# Variants of an antibody Fv against coenzyme PQQ synthesis protein D

The antibody Fv covered a surface of loops, strands and a little helix on coenzyme PQQ synthesis protein D from Alphaproteobacteria. Methionine, leucine, tyrosine and proline side chains lay there among exposed backbone groups and charged residues. All structures and binding outcomes described here were computed, and none was measured.

Target sequence: MIWSQSLFINKYKVQCQCEGGMSGVDEVNDADFIEIHPMYMLRWEESEQAHILLYPEGIVKLNSSAGEILKRFVGGRLVAEVVAELSALCPDEDIAADILAFLEIANDKGWTRKAAQA

Starting design: VH: QVQLVQSGAEVKKPGASVKVSCKAFGYTFTWHYMHWVRQAPGQGLEWVGWILPKIGATNYAQKFQGRVTMTRDTSISTAYMELSRLRSDDTAVYYCARNDGPLKAFDIWGQGTMVTVSS VL: DIQMTQSPSSVSASVGDRVTIACRASESITSYLNWYQQRPGKAPQLLIYAASSLHSGVPSRFSGSGSGTDFTLTINSLQPEDFATYYCQQYINWRITFGGGTKLEIK

In silico complex, binder last:
Amino acid sequence: MIWSQSLFINKYKVQCQCEGGMSGVDEVNDADFIEIHPMYMLRWEESEQAHILLYPEGIVKLNSSAGEILKRFVGGRLVAEVVAELSALCPDEDIAADILAFLEIANDKGWTRKAAQA
Amino acid sequence: QVQLVQSGAEVKKPGASVKVSCKAFGYTFTWHYMHWVRQAPGQGLEWVGWILPKIGATNYAQKFQGRVTMTRDTSISTAYMELSRLRSDDTAVYYCARNDGPLKAFDIWGQGTMVTVSS
Amino acid sequence: DIQMTQSPSSVSASVGDRVTIACRASESITSYLNWYQQRPGKAPQLLIYAASSLHSGVPSRFSGSGSGTDFTLTINSLQPEDFATYYCQQYINWRITFGGGTKLEIK
């Protein structure tokens, strides 16, 4: 299942649509270090014109907002750093809560996981 | 009956290329990753890479980057592995293997294709 | 890449013996470990997946155990048809690696 949430950027109109808050046990906050789960591989696929999560049972085709967020976590990163990068692309929008909500969904679906900093 | 049938043995000279085929029967070819594994005479198994036939996405072991190309023809349920700039140490049996997603294992293997590289 | 080390490289045993084969990963692979049997001249066949789950049709004399980095394959009451080479395989990521194999010879 592909999650999407509406997200507007002054220079780039990124659309990401979320069906409201997902009930997850673990919150994601700025201090968390997050990586793509080892069972998934994130790639841009020209044939699909999208970022894809590849995993043993198939693929997840990501919308543009999900792809833009997740690509910044390849190799693992602090959430605060990624929020700052994406917020700089959307200076007239407060997108931090939307990014955190998406990361909680991604973590719940097993696409990402919390990890120790390298 | 689910099976993978590979093309016949090949004899090649160093510097040439070889293209091995793997035809799938009895299952939906496009929904399963296909892996390639080789085995030099008297040696163990060595992973070469995978292709997802549905979209043509590939991933190769670093040892083979730049020399291997995996493709497929979904109209005939066939995967291909091409290895270029062959060397004598590429002499091996090359297997295709179906990935079973839920098991996270290779549940069906082709019979193997012997590729011999000699002067 | 995650390296898989099998031991012993070969073993001779008699029919009816209990044989164990070890496989060690260079880093934790949790339970994403498979075992394959390869009879001479044949393609490998899946025996065990997820460290301990028997694949359909595999005799109950085979069993697998372990998690993390250390895994074993056990054959109870060895049969003549078990003469083969056995390979472990890690499956925790998309860069598959195999152990070097253990050749089981019947005395």
């Amino acid at each position: 299942m592909i999650w999407s949430q509406s997200l507007f950027i002054n220079k780039y109109k990124v659309q990401c649509q979320c069906e409201g808050g997902m009930s997850g046990v673990d919150e994601v906050n700025d201090a968390d270090f997050i990586e793509i789960h080892p069972m998934y591989m994130l790639r841009w696929e020209e044939s699909e014109q999208a970022h894809i999560l590849l995993y043993p049972e198939g693929i997840v085709k990501l919308n543009s907002s999900a792809g833009e967020i997740l690509k910044r976590f390849v190799g693992g990163r602090l959430v605060a750093e990624v929020v700052a990068e994406l917020s700089a692309l959307c200076p007239d929008e407060d997108i931090a809560a939307d990014i955190l909500a998406f990361l909680e969904i991604a973590n719940d679906k097993g696409w990402t996981r919390k990890a120790a900093q390298a | 009956q689910v099976q993978l049938v590979q093309s016949g043995a090949e004899v090649k000279k160093p510097g040439a290329s070889v293209k091995v085929s793997c035809k799938a029967f009895g299952y939906t070819f496009t929904w399963h990753y296909m892996h390639w594994v080789r085995q030099a005479p008297g040696q163990g198994l060595e992973w070469v890479g995978w292709i997802l036939p549905k979209i043509g996405a590939t991933n190769y072991a670093q040892k083979f980057q730049g020399r291997v190309t995996m493709t497929r023809d979904t109209s005939i349920s066939t995967a291909y592995m091409e290895l270029s700039r062959l060397r004598s140490d590429d002499t091996a049996v090359y297997y295709c293997a179906r990935n079973d997603g839920p098991l996270k294992a290779f549940d069906i293997w082709g019979q193997g294709t012997m590729v011999t590289v000699s002067s | 890449d995650i390296q898989m080390t099998q031991s012993p490289s070969s073993v001779s045993a008699s029919v009816g013996d209990r044989v164990t084969i070890a496989c060690r990963a260079s880093e934790s692979i949790t339970s994403y470990l498979n075992w394959y049997q390869q009879r001479p001249g044949k393609a490998p066949q899946l025996l065990i997946y997820a460290a301990s789950s028997l694949h359909s049709g595999v005799p109950s004399r085979f069993s697998g155990s372990g998690s993390g980095t250390d895994f074993t394959l056990t054959i109870n009451s060895l049969q003549p048809e078990d003469f083969a080479t056995y390979y472990c395989q890690q499956y925790i990521n998309w860069r598959i690696t195999f152990g070097g194999g253990t050749k089981l010879e019947i005395k």

Binder residues carry the prefix H: or L: for the heavy or light chain, and target residues have no prefix. Numbering is sequential along each chain and follows no antibody scheme. Each round was built on, and compared with, the best design so far.

Round 1. H:K104H replaced a CDR-H3 lysine that rested against M39 and P56. Predicted binding was far weaker than for the starting design, and the edit was dropped. The variant could not be placed reliably on the target. A short, rigid imidazole may have been unable to follow these nonpolar side chains as the flexible methylene chain of lysine did.

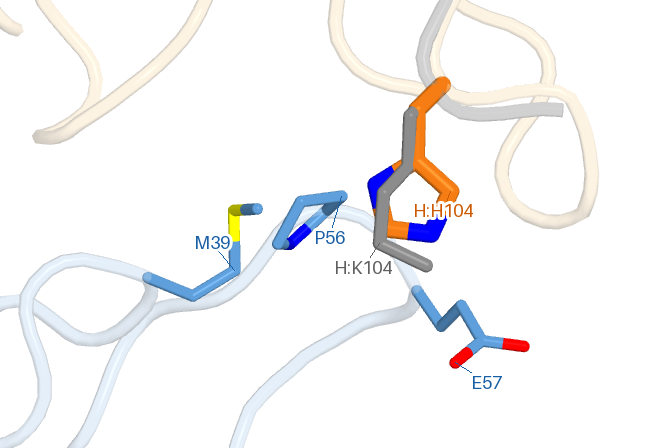
H:K104H is laid onto the earlier design's pose, with the old side chain in gray, the new one in orange and target residues M39, P56 and E57 in blue. Only one of the repeated predictions is pictured each time, with dashes for its possible hydrogen bonds; the description keeps to bonds found in a majority of the models.

Round 2. H:Y33V and H:W50F were made together. In CDR-H1, H:Y33 touched L54, Y55, P56 and G58 and hydrogen-bonded to the backbone of Y55 and G58, while H:W50 in CDR-H2 lay against M41 and L54. Predicted affinity fell sharply, and neither edit was kept. No dependable bound structure emerged. Lost hydrogen bonds and reduced aromatic surface were both plausible causes, but the edits could not be judged separately.

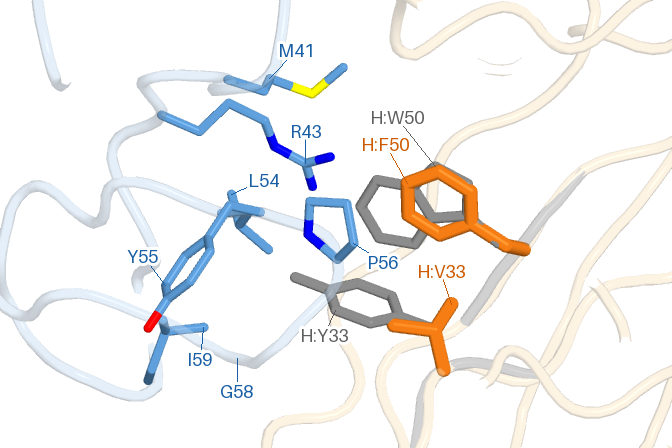
H:Y33V and H:W50F are overlaid on the earlier pose near M41, L54, Y55, P56 and G58.

Round 3. H:N99L changed a CDR-H3 asparagine that hydrogen-bonded to the backbone of P56. The modelled interaction got stronger, and the edit was carried forward. Leucine made nonpolar contact with P56, while H:N59 lost contact with M41 and L:Y91 with P56. Covering the proline with a hydrophobic side chain was probably worth more than a hydrogen bond formed in competition with water.

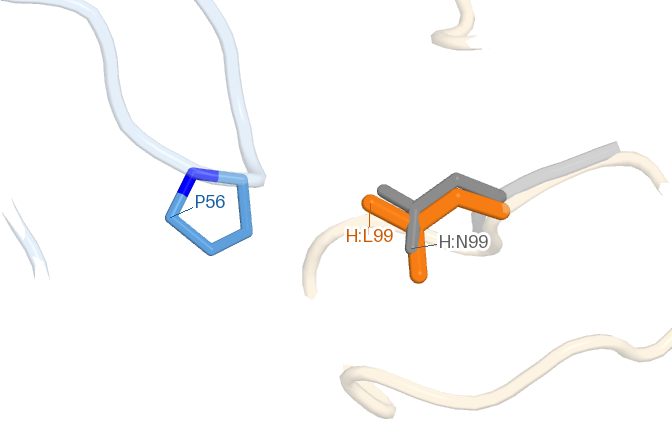
H:N99L is shown beside P56.

Round 4. L:W94Y altered the CDR-L3 tryptophan that spanned M39, M41, L54, Y55 and P56 and hydrogen-bonded to the M39 backbone. Predicted binding became much weaker, so tryptophan stayed. The variant's position on the target was uncertain. Tyrosine presumably could reproduce neither the breadth of the indole ring nor its hydrogen-bond geometry.

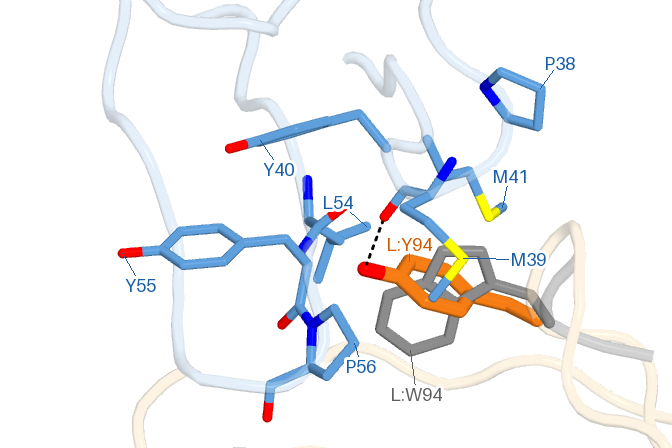
L:W94Y is shown with M39, M41, L54, Y55 and P56.

Round 5. H:P102K exchanged a CDR-H3 proline that sat against E57. Predicted affinity was higher, and this variant became the best design so far. Lysine also lay against E57, with no salt bridge evident, so the contacts did not explain the gain. A positive charge near the glutamate or a less constrained loop may have helped.

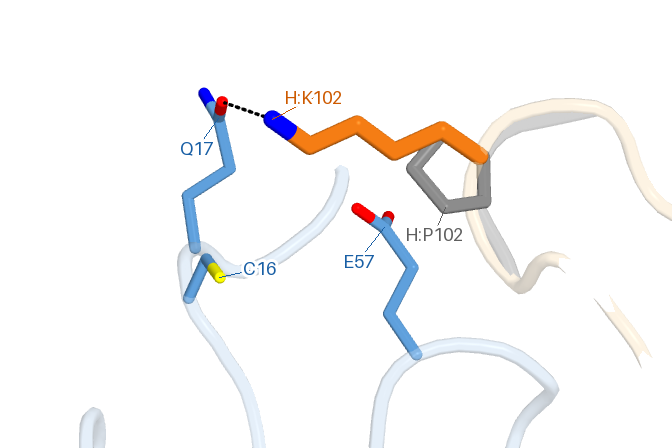
H:P102K is shown near C16, Q17 and E57, with the old binder laid onto the new pose.

Round 6. H:A57H in CDR-H2 was combined with H:G101V in CDR-H3. The alanine had only grazed R43, E45 and L54, and the glycine had brushed P56 and E57. The modelled interaction got far weaker, and both edits were discarded. The complex could not be modelled with confidence. Either larger side chain might have crowded the interface.

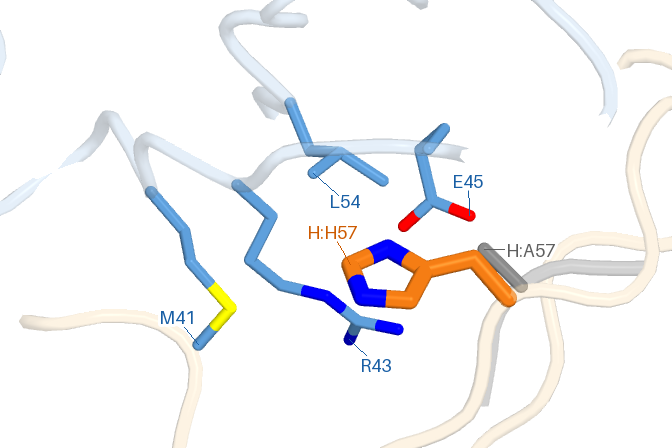
H:A57H is superimposed on the earlier pose beside M41, R43, E45 and L54.

Round 7. L:I92Y replaced a CDR-L3 isoleucine in contact with P38. Predicted binding was essentially unchanged, and the edit was not adopted. Tyrosine kept the P38 contact and hydrogen-bonded to R113, but the bond between the backbones of L:N93 and P38 disappeared. The gain and the loss may have cancelled.

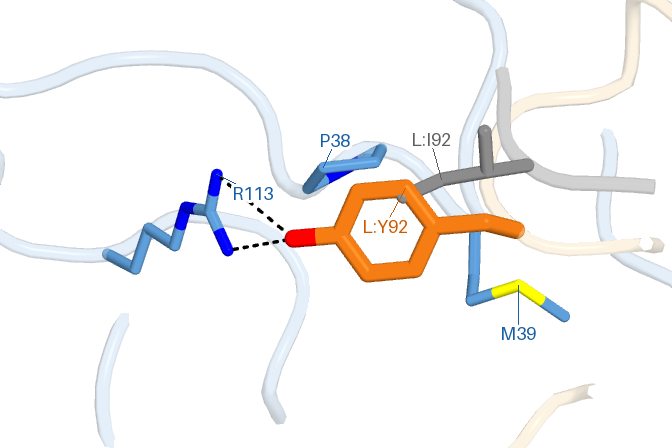
L:I92Y is shown with P38, M39 and R113.

Round 8. H:Y33F was paired with H:K54G. The tyrosine lay against L54, Y55 and P56 and bonded to the backbone of Y55 and G58, whereas the CDR-H2 lysine had no persistent contact. Predicted affinity was lower, and the pair was set aside. Phenylalanine still touched L54 and P56 but lost the Y55 contact and the hydrogen bonds, and glycine made no lasting contact. The missing hydroxyl was a plausible cause, although an effect of glycine on its loop could not be excluded.

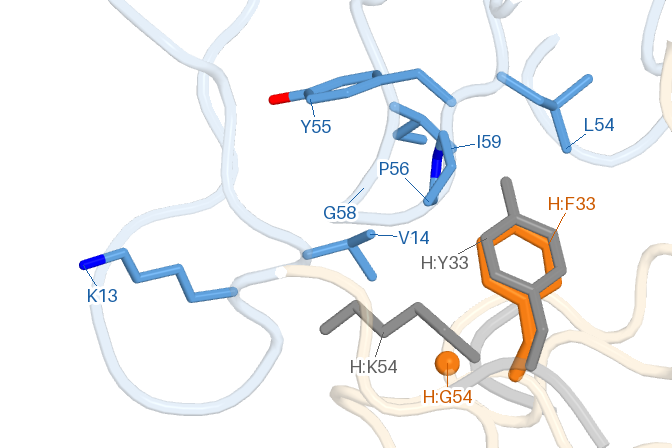
H:Y33F and H:K54G are shown with K13, V14, L54, Y55, P56 and G58.

Round 9. H:A57Y enlarged the alanine that lightly touched R43, E45 and L54. Predicted binding weakened greatly, and alanine was retained. Tyrosine contacted R43, E45, I52 and L54 and hydrogen-bonded to E45 and the W44 backbone. Elsewhere, however, H:Y33 lost its bond to G58, H:W50 its contact with L54, and L:N93 its backbone bond to P38. The ring probably made room for itself by shifting the binder away from more valuable contacts.

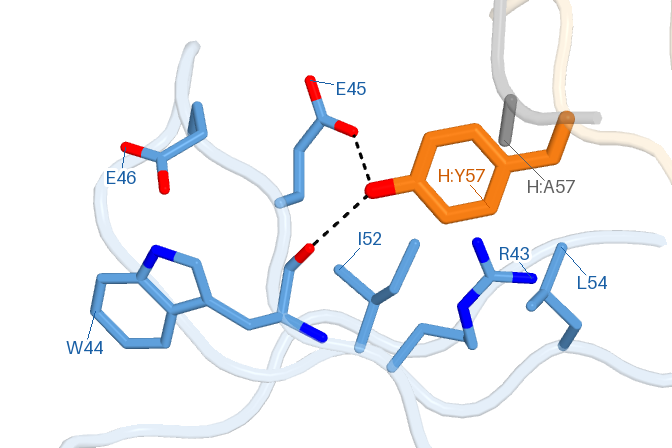
H:A57Y is shown among R43, W44, E45, I52 and L54.

Round 10. H:G101H put a ring on the glycine that skimmed P56 and E57. The result was a much lower predicted affinity, and the edit was rejected. No reliable binding arrangement was found. The loop may have needed either the small size of glycine or the backbone angles it allows.

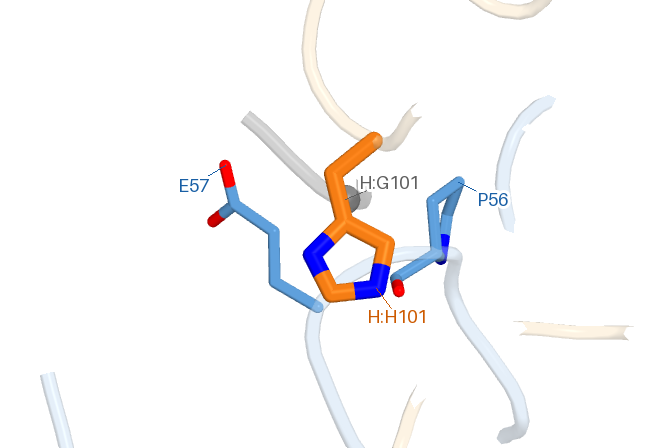
H:G101H is shown beside P56 and E57.

Round 11. H:Y33W replaced the tyrosine that touched L54, Y55 and P56 and bonded to the target backbone. The modelled interaction got weaker, so tyrosine remained. Tryptophan reached L54 and P56 without bonding to Y55 or G58, and H:I55 lost contact with E45. As with phenylalanine, an aromatic ring apparently did not suffice without the well-placed hydroxyl.

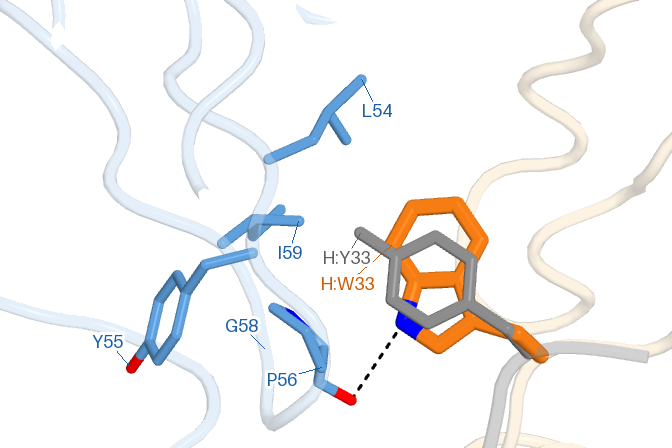
H:Y33W is shown with L54, Y55, P56, G58 and I59.

Round 12. H:L52D and H:I55V were introduced together in CDR-H2, where the leucine made marginal contact with L54 and I59 and the isoleucine leaned on E45 and E48. Predicted binding was far weaker, and neither edit was carried forward. The bound position was too uncertain to assign contacts. Aspartate may have been poorly suited to nonpolar and acidic surroundings, and valine offered less reach, but their effects were not separated.

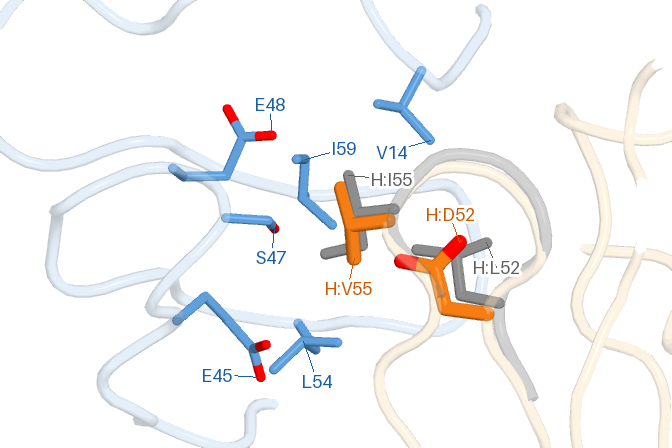
H:L52D and H:I55V are laid onto the earlier pose near E45, E48, L54 and I59.

Round 13. H:G101P substituted proline for the glycine at the edge of P56 and E57. Predicted affinity dropped, and glycine was kept. Proline settled against both residues, but H:K102 lost contact with E57, H:W50 lost contact with L54, and H:Y33 no longer bonded to G58. In keeping with the valine and histidine variants, added bulk or reduced backbone freedom here seemed to disturb the surrounding fit.

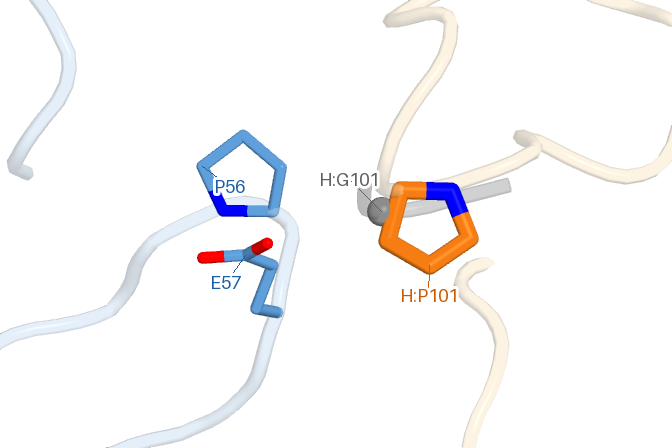
H:G101P is shown next to P56 and E57.

Round 14. L:T30E was combined with L:I92Y. The CDR-L1 threonine had no stable contact with the target, and the isoleucine touched P38. Predicted binding was stronger, and both edits entered the best design so far. Glutamate formed a salt bridge with R113 and tyrosine lay against P38, while H:I55 lost contact with E45. Because L:I92Y alone had made little difference, the salt bridge was the likely source of the gain, although the tyrosine may have supported it.

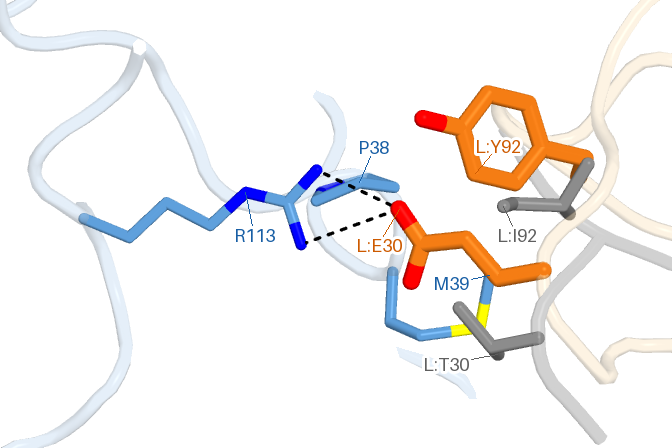
L:T30E and L:I92Y are shown with P38, M39 and R113.

Round 15. H:W50D replaced the tryptophan that covered L54. The modelled interaction became much weaker, and the edit was dropped. Aspartate held no consistent contact. H:N59 gained contact with M41, but H:Y33 lost its L54 contact and G58 bond, and H:K102 came away from E57. Together with the phenylalanine variant of round 2, this suggested that the large indole both shielded L54 and supported neighbouring contacts.

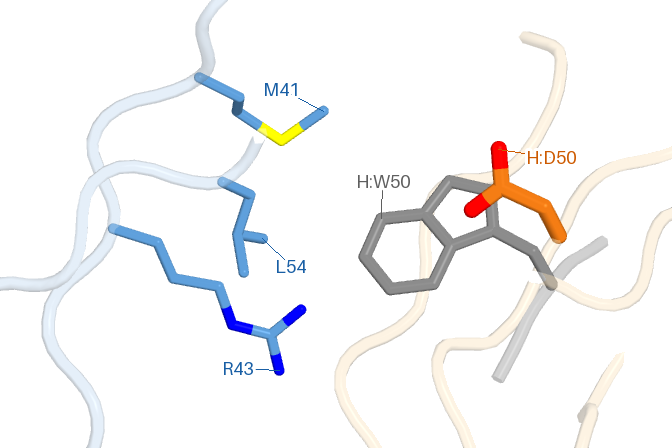
H:W50D is shown with M41, R43 and L54.

The best design overall came from round 14 and carried H:N99L, H:P102K, L:T30E and L:I92Y. Its predicted binding was far stronger than that of the starting design, and its interface was modelled with confidence.

Final design: VH: QVQLVQSGAEVKKPGASVKVSCKAFGYTFTWHYMHWVRQAPGQGLEWVGWILPKIGATNYAQKFQGRVTMTRDTSISTAYMELSRLRSDDTAVYYCARLDGKLKAFDIWGQGTMVTVSS VL: DIQMTQSPSSVSASVGDRVTIACRASESIESYLNWYQQRPGKAPQLLIYAASSLHSGVPSRFSGSGSGTDFTLTINSLQPEDFATYYCQQYYNWRITFGGGTKLEIK

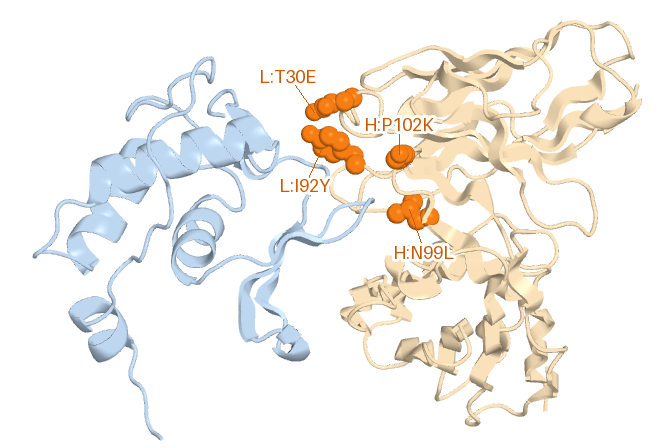
The whole final complex is shown with the target in pale blue, the binder in pale orange and the side chains that differ from the start as orange spheres.

Overall, the predictions favored large aromatic side chains over the nonpolar patch of M39, M41, L54, Y55 and P56. These were tryptophan at H:50 and L:94 and tyrosine at H:33, with L:W94 and H:Y33 also hydrogen-bonding to the target backbone. Leucine at H:99 and the long chain of lysine at H:104 added cover on P56. Around this core, the preferred design placed lysine at H:102 beside E57 and glutamate at L:30 opposite R113, while either isoleucine or tyrosine at L:92 suited P38. The predictions disfavored shrinking the core aromatics, placing an acidic group against L54, and enlarging H:A57 or H:G101, where new contacts came at the cost of established ones.